Engineer: The target is the Type IX secretion system protein PorV domain-containing protein, from bacteria.

Target sequence: MTMMKRGAAVVSMLFVTAACMYGQAGGSAVPFLLISPDARASGMGDIGTAIADNANAVHWNPGGLGFQSSRQIALSFSKWLPQFNADLFYSYGTYSQYIDAIDGTIAGSLIYMNLGEFTRTAEDGSALGKFRSNEFAIGVSYGTLITDDLGAGVQIKYIQSNLAPAGIGQAGAGVGVSGAFDLGFLWKPTKLNFLGMNLDNVLRLGVNLQNVGPKMTYLNESDPLPTTLRMGAAFKLVEDEFNDLLISFDISKLLVRRDSLGSDPIPTSFVTSWGKGGLESGIGMEYLYDQIVALRGGFFTEPKVAGNRQYFTLGAGVRYELFQLDFSYILTIEENHPLANTLRFSLLVDWGQEQ

Starting minibinder: EVDPHDKGGILIKVDEGYSGNYYFLYYQVVQFLKILKPGSKVRVKFKNEEDQKELLSYFEDYDYDSYVEKDDDDDDGYILIIKKR

Predicted structure:
Amino acid sequence: MTMMKRGAAVVSMLFVTAACMYGQAGGSAVPFLLISPDARASGMGDIGTAIADNANAVHWNPGGLGFQSSRQIALSFSKWLPQFNADLFYSYGTYSQYIDAIDGTIAGSLIYMNLGEFTRTAEDGSALGKFRSNEFAIGVSYGTLITDDLGAGVQIKYIQSNLAPAGIGQAGAGVGVSGAFDLGFLWKPTKLNFLGMNLDNVLRLGVNLQNVGPKMTYLNESDPLPTTLRMGAAFKLVEDEFNDLLISFDISKLLVRRDSLGSDPIPTSFVTSWGKGGLESGIGMEYLYDQIVALRGGFFTEPKVAGNRQYFTLGAGVRYELFQLDFSYILTIEENHPLANTLRFSLLVDWGQEQ
Amino acid sequence: EVDPHDKGGILIKVDEGYSGNYYFLYYQVVQFLKILKPGSKVRVKFKNEEDQKELLSYFEDYDYDSYVEKDDDDDDGYILIIKKR
């Protein structure tokens, strides 16, 4: 018993240590910006760059916004099972609307990450009070069609990280602020013949350069934003009166380089970050029955060099009138995986286009 | 009131029955260490010696001092202390 428990602990420690070091967003600030906002995408292996077909496109690929013609609210919540004395949760909200006067879709979004409650102490460890930490981002996005088959979009974001109030360790307030922009494109050919195959309205290709902006500075240190290049493909395999089947793939690269001496600024990090981890990929599938019930599955992976995170996802959803409710759950291969048993819930409300 | 020369610190308490997800705890400790002055401490209170050793292993490659003390208020408790250099 004791020997097997120690052996399992040592193996877990070695694996988790390596994975955690490589699995961090390359030492960037505010990695909450990379969390999948919606349960639909999360249930498909944390992918969506080539799908981008609702208000959550502001995260996945703003290039998808121009293809949309409705008014939507998207809300998401990720609950962490309480496993220490901090209440960790992620909340996400977006409103999007097509506006004819600007020939495109505009969206506003809010991300809020609660990091929990902590105790301020004196040097000897005696308690002096409690404080809470949080992070948030506010974004405005715009997307339009460049051609009937090609969408382009942008987002600008304000980002704030509130780690600690002033007076802890005699430092000033542990608050960082920055701004960022995203640039995305989505190609959805309505006519495509490839190698003799008719792929009309089947293929989608997406790209999103996300979180480009200056380093975030907290008091004594500056950390880069989690600047990421996302690329994806999607295939509508079945589409008839009662059945829709979609398969999609994403590849993402974190464009951040950091070592013990500091971090590279943009645009230098676009080159120096390669080979430093932060490469991820995912594959997902969605089956929608009668436009009512959705079932989803996916797999997410990083190469061993990039962090070696691997997990399966399951998802389900229901559409009724204006509403879509989505759920997702992470199934890990390793029993004590850091992302084990993560639950996500999402609500999408779609009013259509106003007459 | 707080002595203006006191280095101060932050205490994180880990609930009984905590298992897994030490990555998030490690991440939060690192974020606090980034904003603290040299000489300030982050304390993590555990009931289980094995759990504190697992967390400590994440810090072996960082440039900081770490050590463990018994919790004077809890005969079975342990406090992992990570001092910013």

Analyst: Every structure and binding outcome here is a computed prediction, not a measurement.

Engineer: Is the binder variant K37→N predicted to bind more strongly or more weakly than the start?

Analyst: More strongly, so it becomes the reference. In a binder loop, K37 rests against target G169 and Q170, while the shorter, neutral asparagine keeps only Q170. The binder also shifts: its V2 reaches target Q170 and A171, and its D6 leaves target E123 for a salt bridge with R120. That costs a hydrogen bond but separates like charges, so the benefit may be indirect.

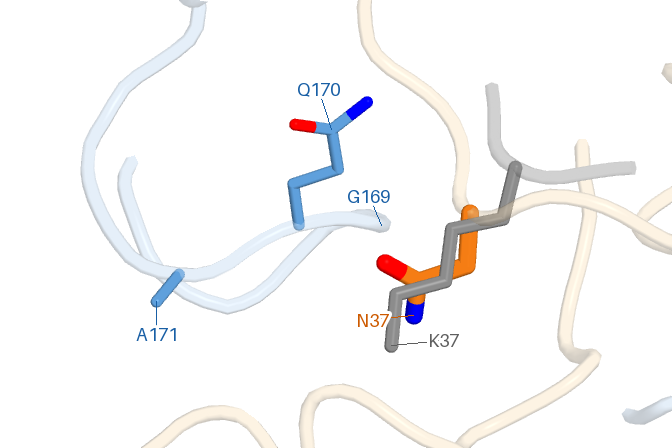
Binder K37→N, with the old side chain gray, the new one orange, and target G169, Q170 and A171 blue. In every panel, a dashed line is a polar contact in that particular model; the discussion ignores those that don't recur across predictions.

Engineer: With N37 carried forward, gain, loss or no change from Y18→F plus Y22→H?

Analyst: No predicted change, so neither is kept. Binder Y18 only grazes target Q83, whereas phenylalanine, lacking the hydroxyl, settles against Q83 and F84 to no evident advantage. Binder loop position 22 makes no lasting contact with either side chain.

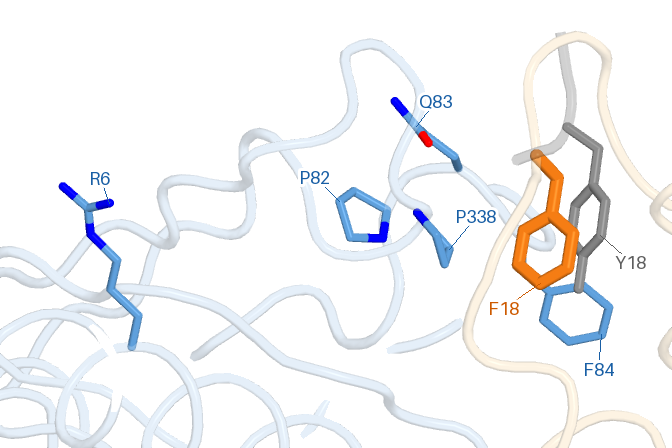
Binder Y18→F with target P82, Q83, F84 and P338.

Engineer: How would Y58→M change engagement with the target?

Analyst: Modelled engagement stays about the same, and the reference stands. Neither tyrosine nor methionine holds onto the target from this spot in the binder's second helix. The binder moves, parting its V2 from target Q170 and its Y23 from target A306, which suggests those contacts are dispensable.

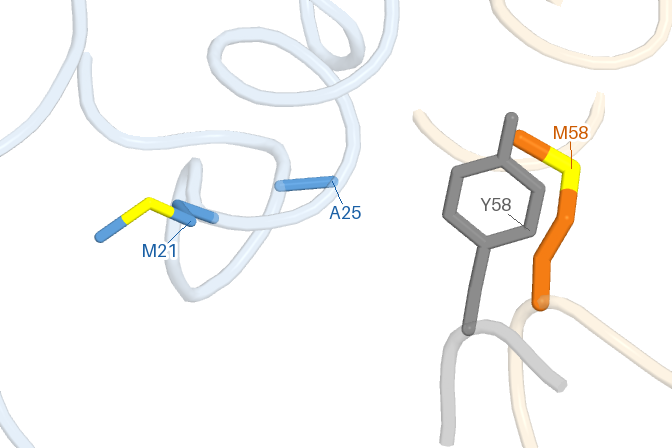
Binder Y58→M with target M21 and A25.

Engineer: Which better describes E50→D with E54→I, stronger or weaker than the reference?

Analyst: Neither; predicted binding is equivalent, and the pair is dropped. One substitution shortens an acid and the other replaces an acid with a branched hydrophobic group. Both lie in the binder's second helix, without steady target contact before or after.

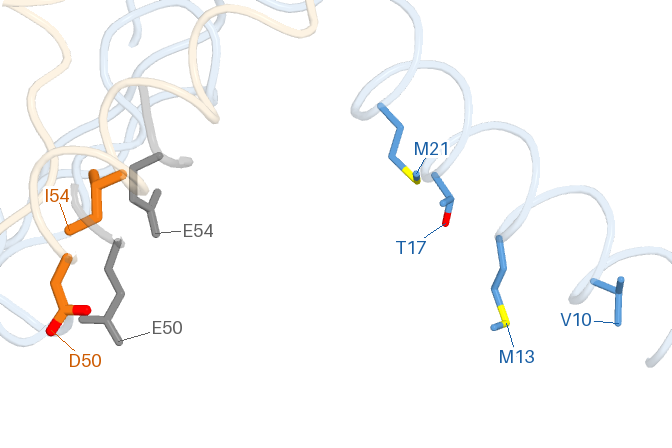
Binder E50→D and E54→I with target V10, M13, T17 and M21.

Engineer: Gain, loss or no change from F24→Y?

Analyst: No change in predicted binding, so F24 stays. From the binder's first helix, it nestles against target W80, F84 and L88. Tyrosine keeps W80 and meets P31 and L81 instead, while binder N37 loses target Q170. The hydroxyl-bearing ring seems to trade one set of hydrophobic neighbours for another.

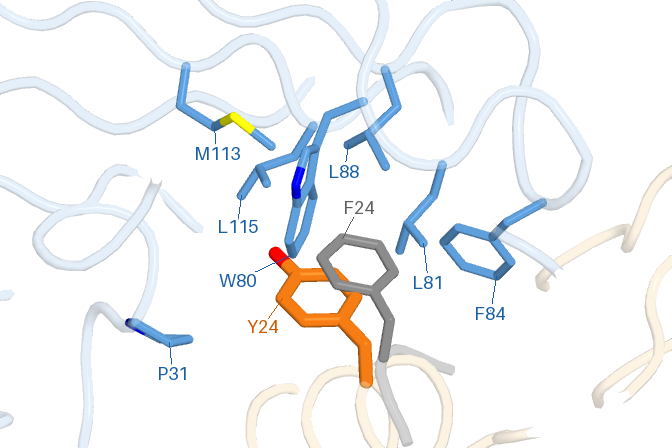
Binder F24→Y with target P31, W80, L81, F84 and L88.

Engineer: What would Y23→D do to engagement?

Analyst: It leaves computed engagement about level, and Y23 remains. This tyrosine in the binder's first helix lies against target A306 and G307. With aspartate, the binder repositions and the side chain just brushes target R309. The charges are complementary, but no salt bridge appears.

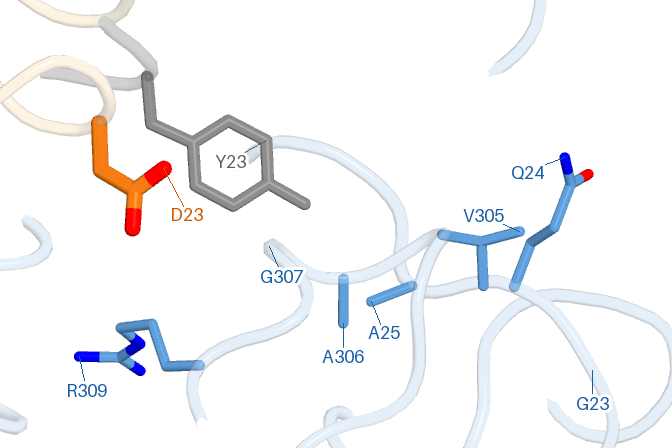
Binder Y23→D with target A306, G307 and R309.

Engineer: Does F24→N make a stronger binder or a weaker one?

Analyst: Neither, by prediction, and the reference holds. The small polar asparagine gives up the ring's hydrophobic packing and only skims target C20 and L81. Binder Y27 gains a hydrogen bond to the backbone of target S28, but binder D6 loses its salt bridge to target R120, and binder I35 its backbone bond to target Q170. The contacts don't explain why these losses are tolerated.

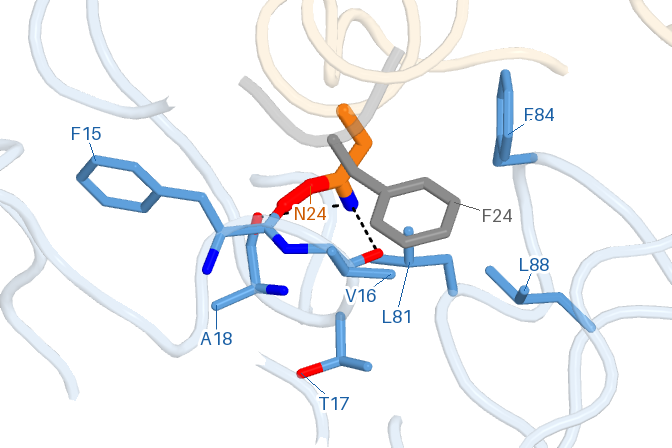
Binder F24→N with target L81, F84 and L88.

Engineer: Gain, loss or no change from E16→N together with Y18→A?

Analyst: No change is predicted, and neither carries forward. In this binder loop, E16 has no stable partner, and asparagine scarcely reaches target Q83. Alanine grazes Q83 just as Y18 does, so the ring appears unnecessary here. Binder K34 gains a backbone hydrogen bond to target Q170, while binder V2 and Y23 let go of target Q170 and A306, respectively.

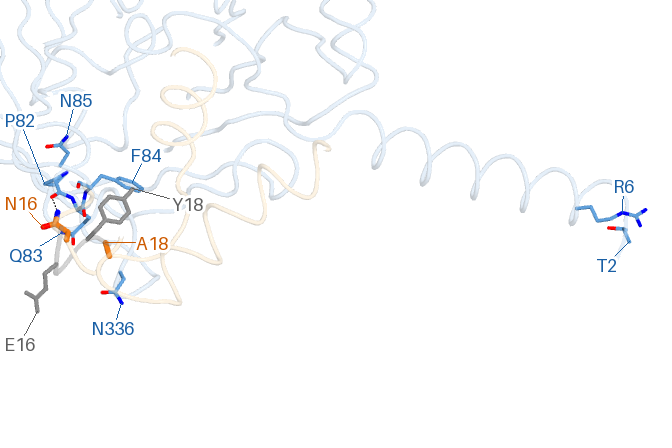
Binder E16→N and Y18→A with target Q83, F84 and N85.

Engineer: How would Y22→E alter engagement?

Analyst: Expected engagement is essentially unchanged, so Y22 stays. Neither the ring nor the acid finds a lasting partner from this binder loop. The binder shifts, losing its D6 salt bridge to target R120, its Y23 contact with target A306 and its Y27 hydrogen bond to the backbone of target V30. Why that carries no clear cost is not evident.

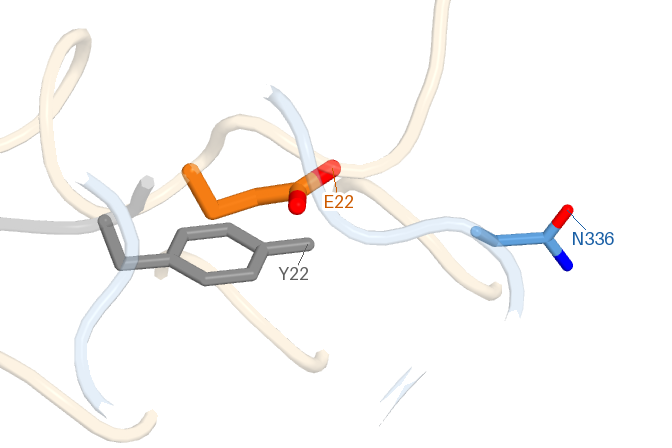
Binder Y22→E with target N336.

Engineer: Stronger or weaker than the reference with Y26→Q and D61→P?

Analyst: Stronger in the prediction, and both join N37 in the new reference. Position 26, in the binder's first helix, has no steady target contact either way. Binder loop residue D61 brushes target S260, and proline loses even that.

The gains lie elsewhere: binder V14 and D15 now rest on target F84, and D15 bonds to it backbone to backbone. Meanwhile, binder V2 and Y23 lose target Q170 and A306, and binder I35 loses its backbone bond to Q170. Proline restricts a loop and glutamine removes aromatic bulk, so either might change how the binder sits, but their effects can't be separated.

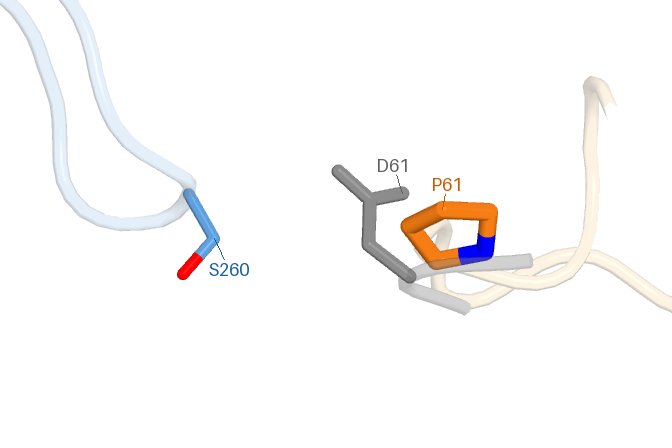
Binder D61→P with target S260.

Engineer: Gain, loss or no change from Q31→R?

Analyst: No computed change, so Q31 is retained. It sits in the binder's first helix against target L163. The longer, positive arginine keeps that contact and adds a salt bridge with target E135 and hydrogen bonds to S161 and Y218. However, binder D15 loses its hydrogen bonds to the backbone of target F84 and A86. That loss, or the cost of stripping water from charged groups, may offset the additions.

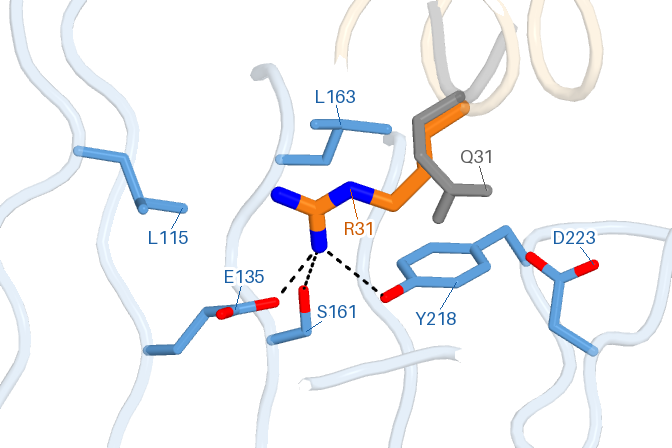
Binder Q31→R with target E135, S161, L163 and Y218.

Engineer: How would L25→K with Q31→N change engagement?

Analyst: It weakens predicted engagement, and the reference stands. In the binder's first helix, L25 lies against target F84, whereas lysine merely skims target F118. Binder N31 still meets target L163. The binder shifts, and its V14 and D15 also lose F84. New contacts from binder V2 and I35 to target Q170, and from binder Y27 to target E135, don't compensate. Putting a charge beside an aromatic patch is a plausible cause, though neither substitution is tested alone.

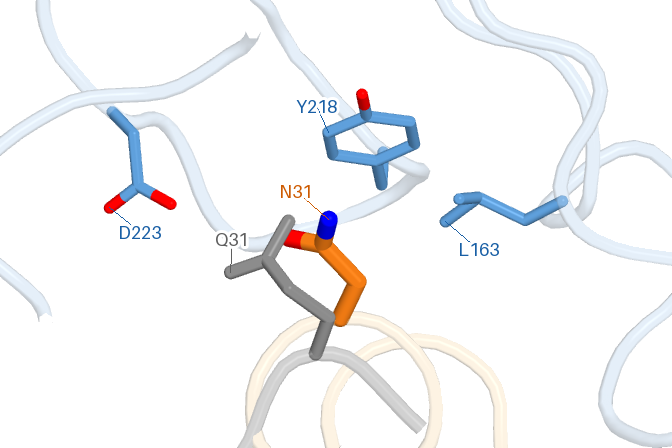
Binder Q31→N with target L163, Y218 and D223.

Engineer: Is the K41→R variant a stronger binder or a weaker one?

Analyst: Neither; it is predicted to bind equivalently and isn't kept. On the binder's second strand, K41 has no consistent target partner. Arginine preserves the positive charge and makes only glancing contact with target E123, without a salt bridge.

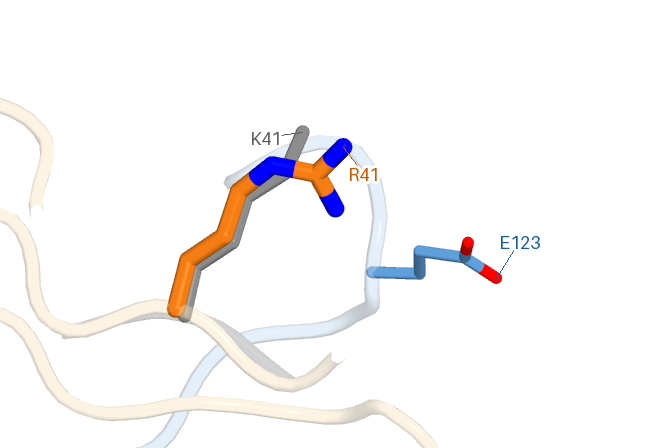
Binder K41→R with target E123.

Engineer: Gain, loss or no change from D6→N?

Analyst: No change in modelled binding, so D6 remains. In the current reference, this binder loop residue lies against target I168 and G169. Asparagine, similar in size but neutral, keeps G169, suggesting that the charge matters little in this arrangement.

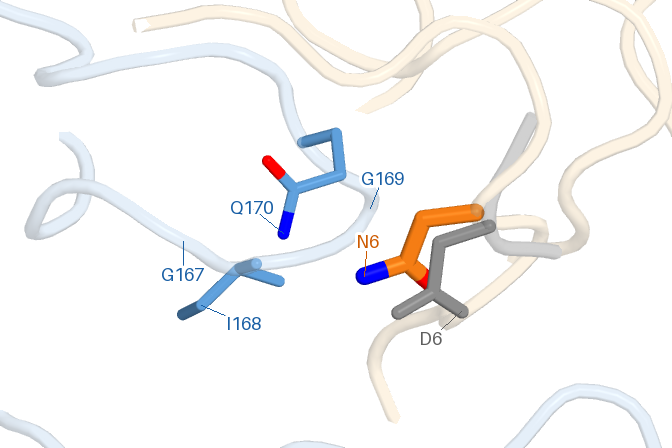
Binder D6→N with target I168 and G169.

Engineer: Which design comes out best overall?

Analyst: The one carrying K37→N, Y26→Q and D61→P. It is predicted to bind better than the start, with a confidently modelled interface.

Final sequence: EVDPHDKGGILIKVDEGYSGNYYFLQYQVVQFLKILNPGSKVRVKFKNEEDQKELLSYFEPYDYDSYVEKDDDDDDGYILIIKKR

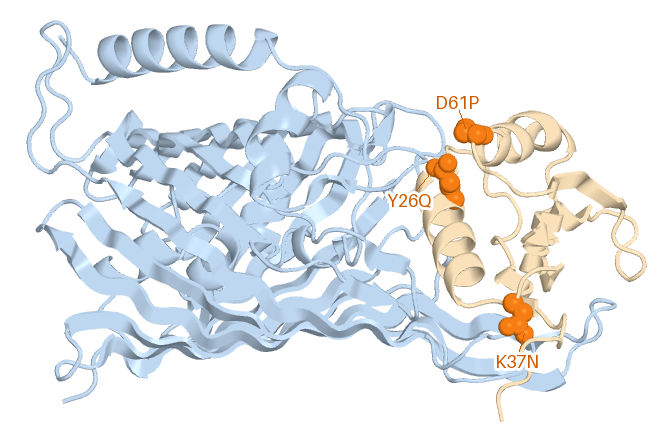
The final complex, with the target pale blue, the binder pale orange, and the side chains from Y26→Q, K37→N and D61→P as orange spheres.

Engineer: What does this target want from a binder?

Analyst: The predictions favor a design that combines strand pairing with a largely hydrophobic helix face. Binder G9 and L11 pair with the backbone of target T121 and T119, while binder I10, I12 and F32 cover target F118 and F131. Binder I35 lies against target L163 and L219, and the positive binder K34 pairs with target D223. These positions are never varied, so their roles are inferred from contacts.

Around target F84, the favored arrangement has hydrophobic binder L25 and V14, plus a backbone bond from binder D15. Beside the target's G169 and Q170 loop, neutral asparagine is preferred to lysine at binder position 37. Binder Q26 and P61 help as a pair, apparently indirectly. Binder positions 18, 23 and 24 tolerate losing their rings, and extra polar bonds from arginine at 31 bring no net predicted gain. The change to avoid is lysine at 25 combined with asparagine at 31, which pulls the binder off target F84 in the models.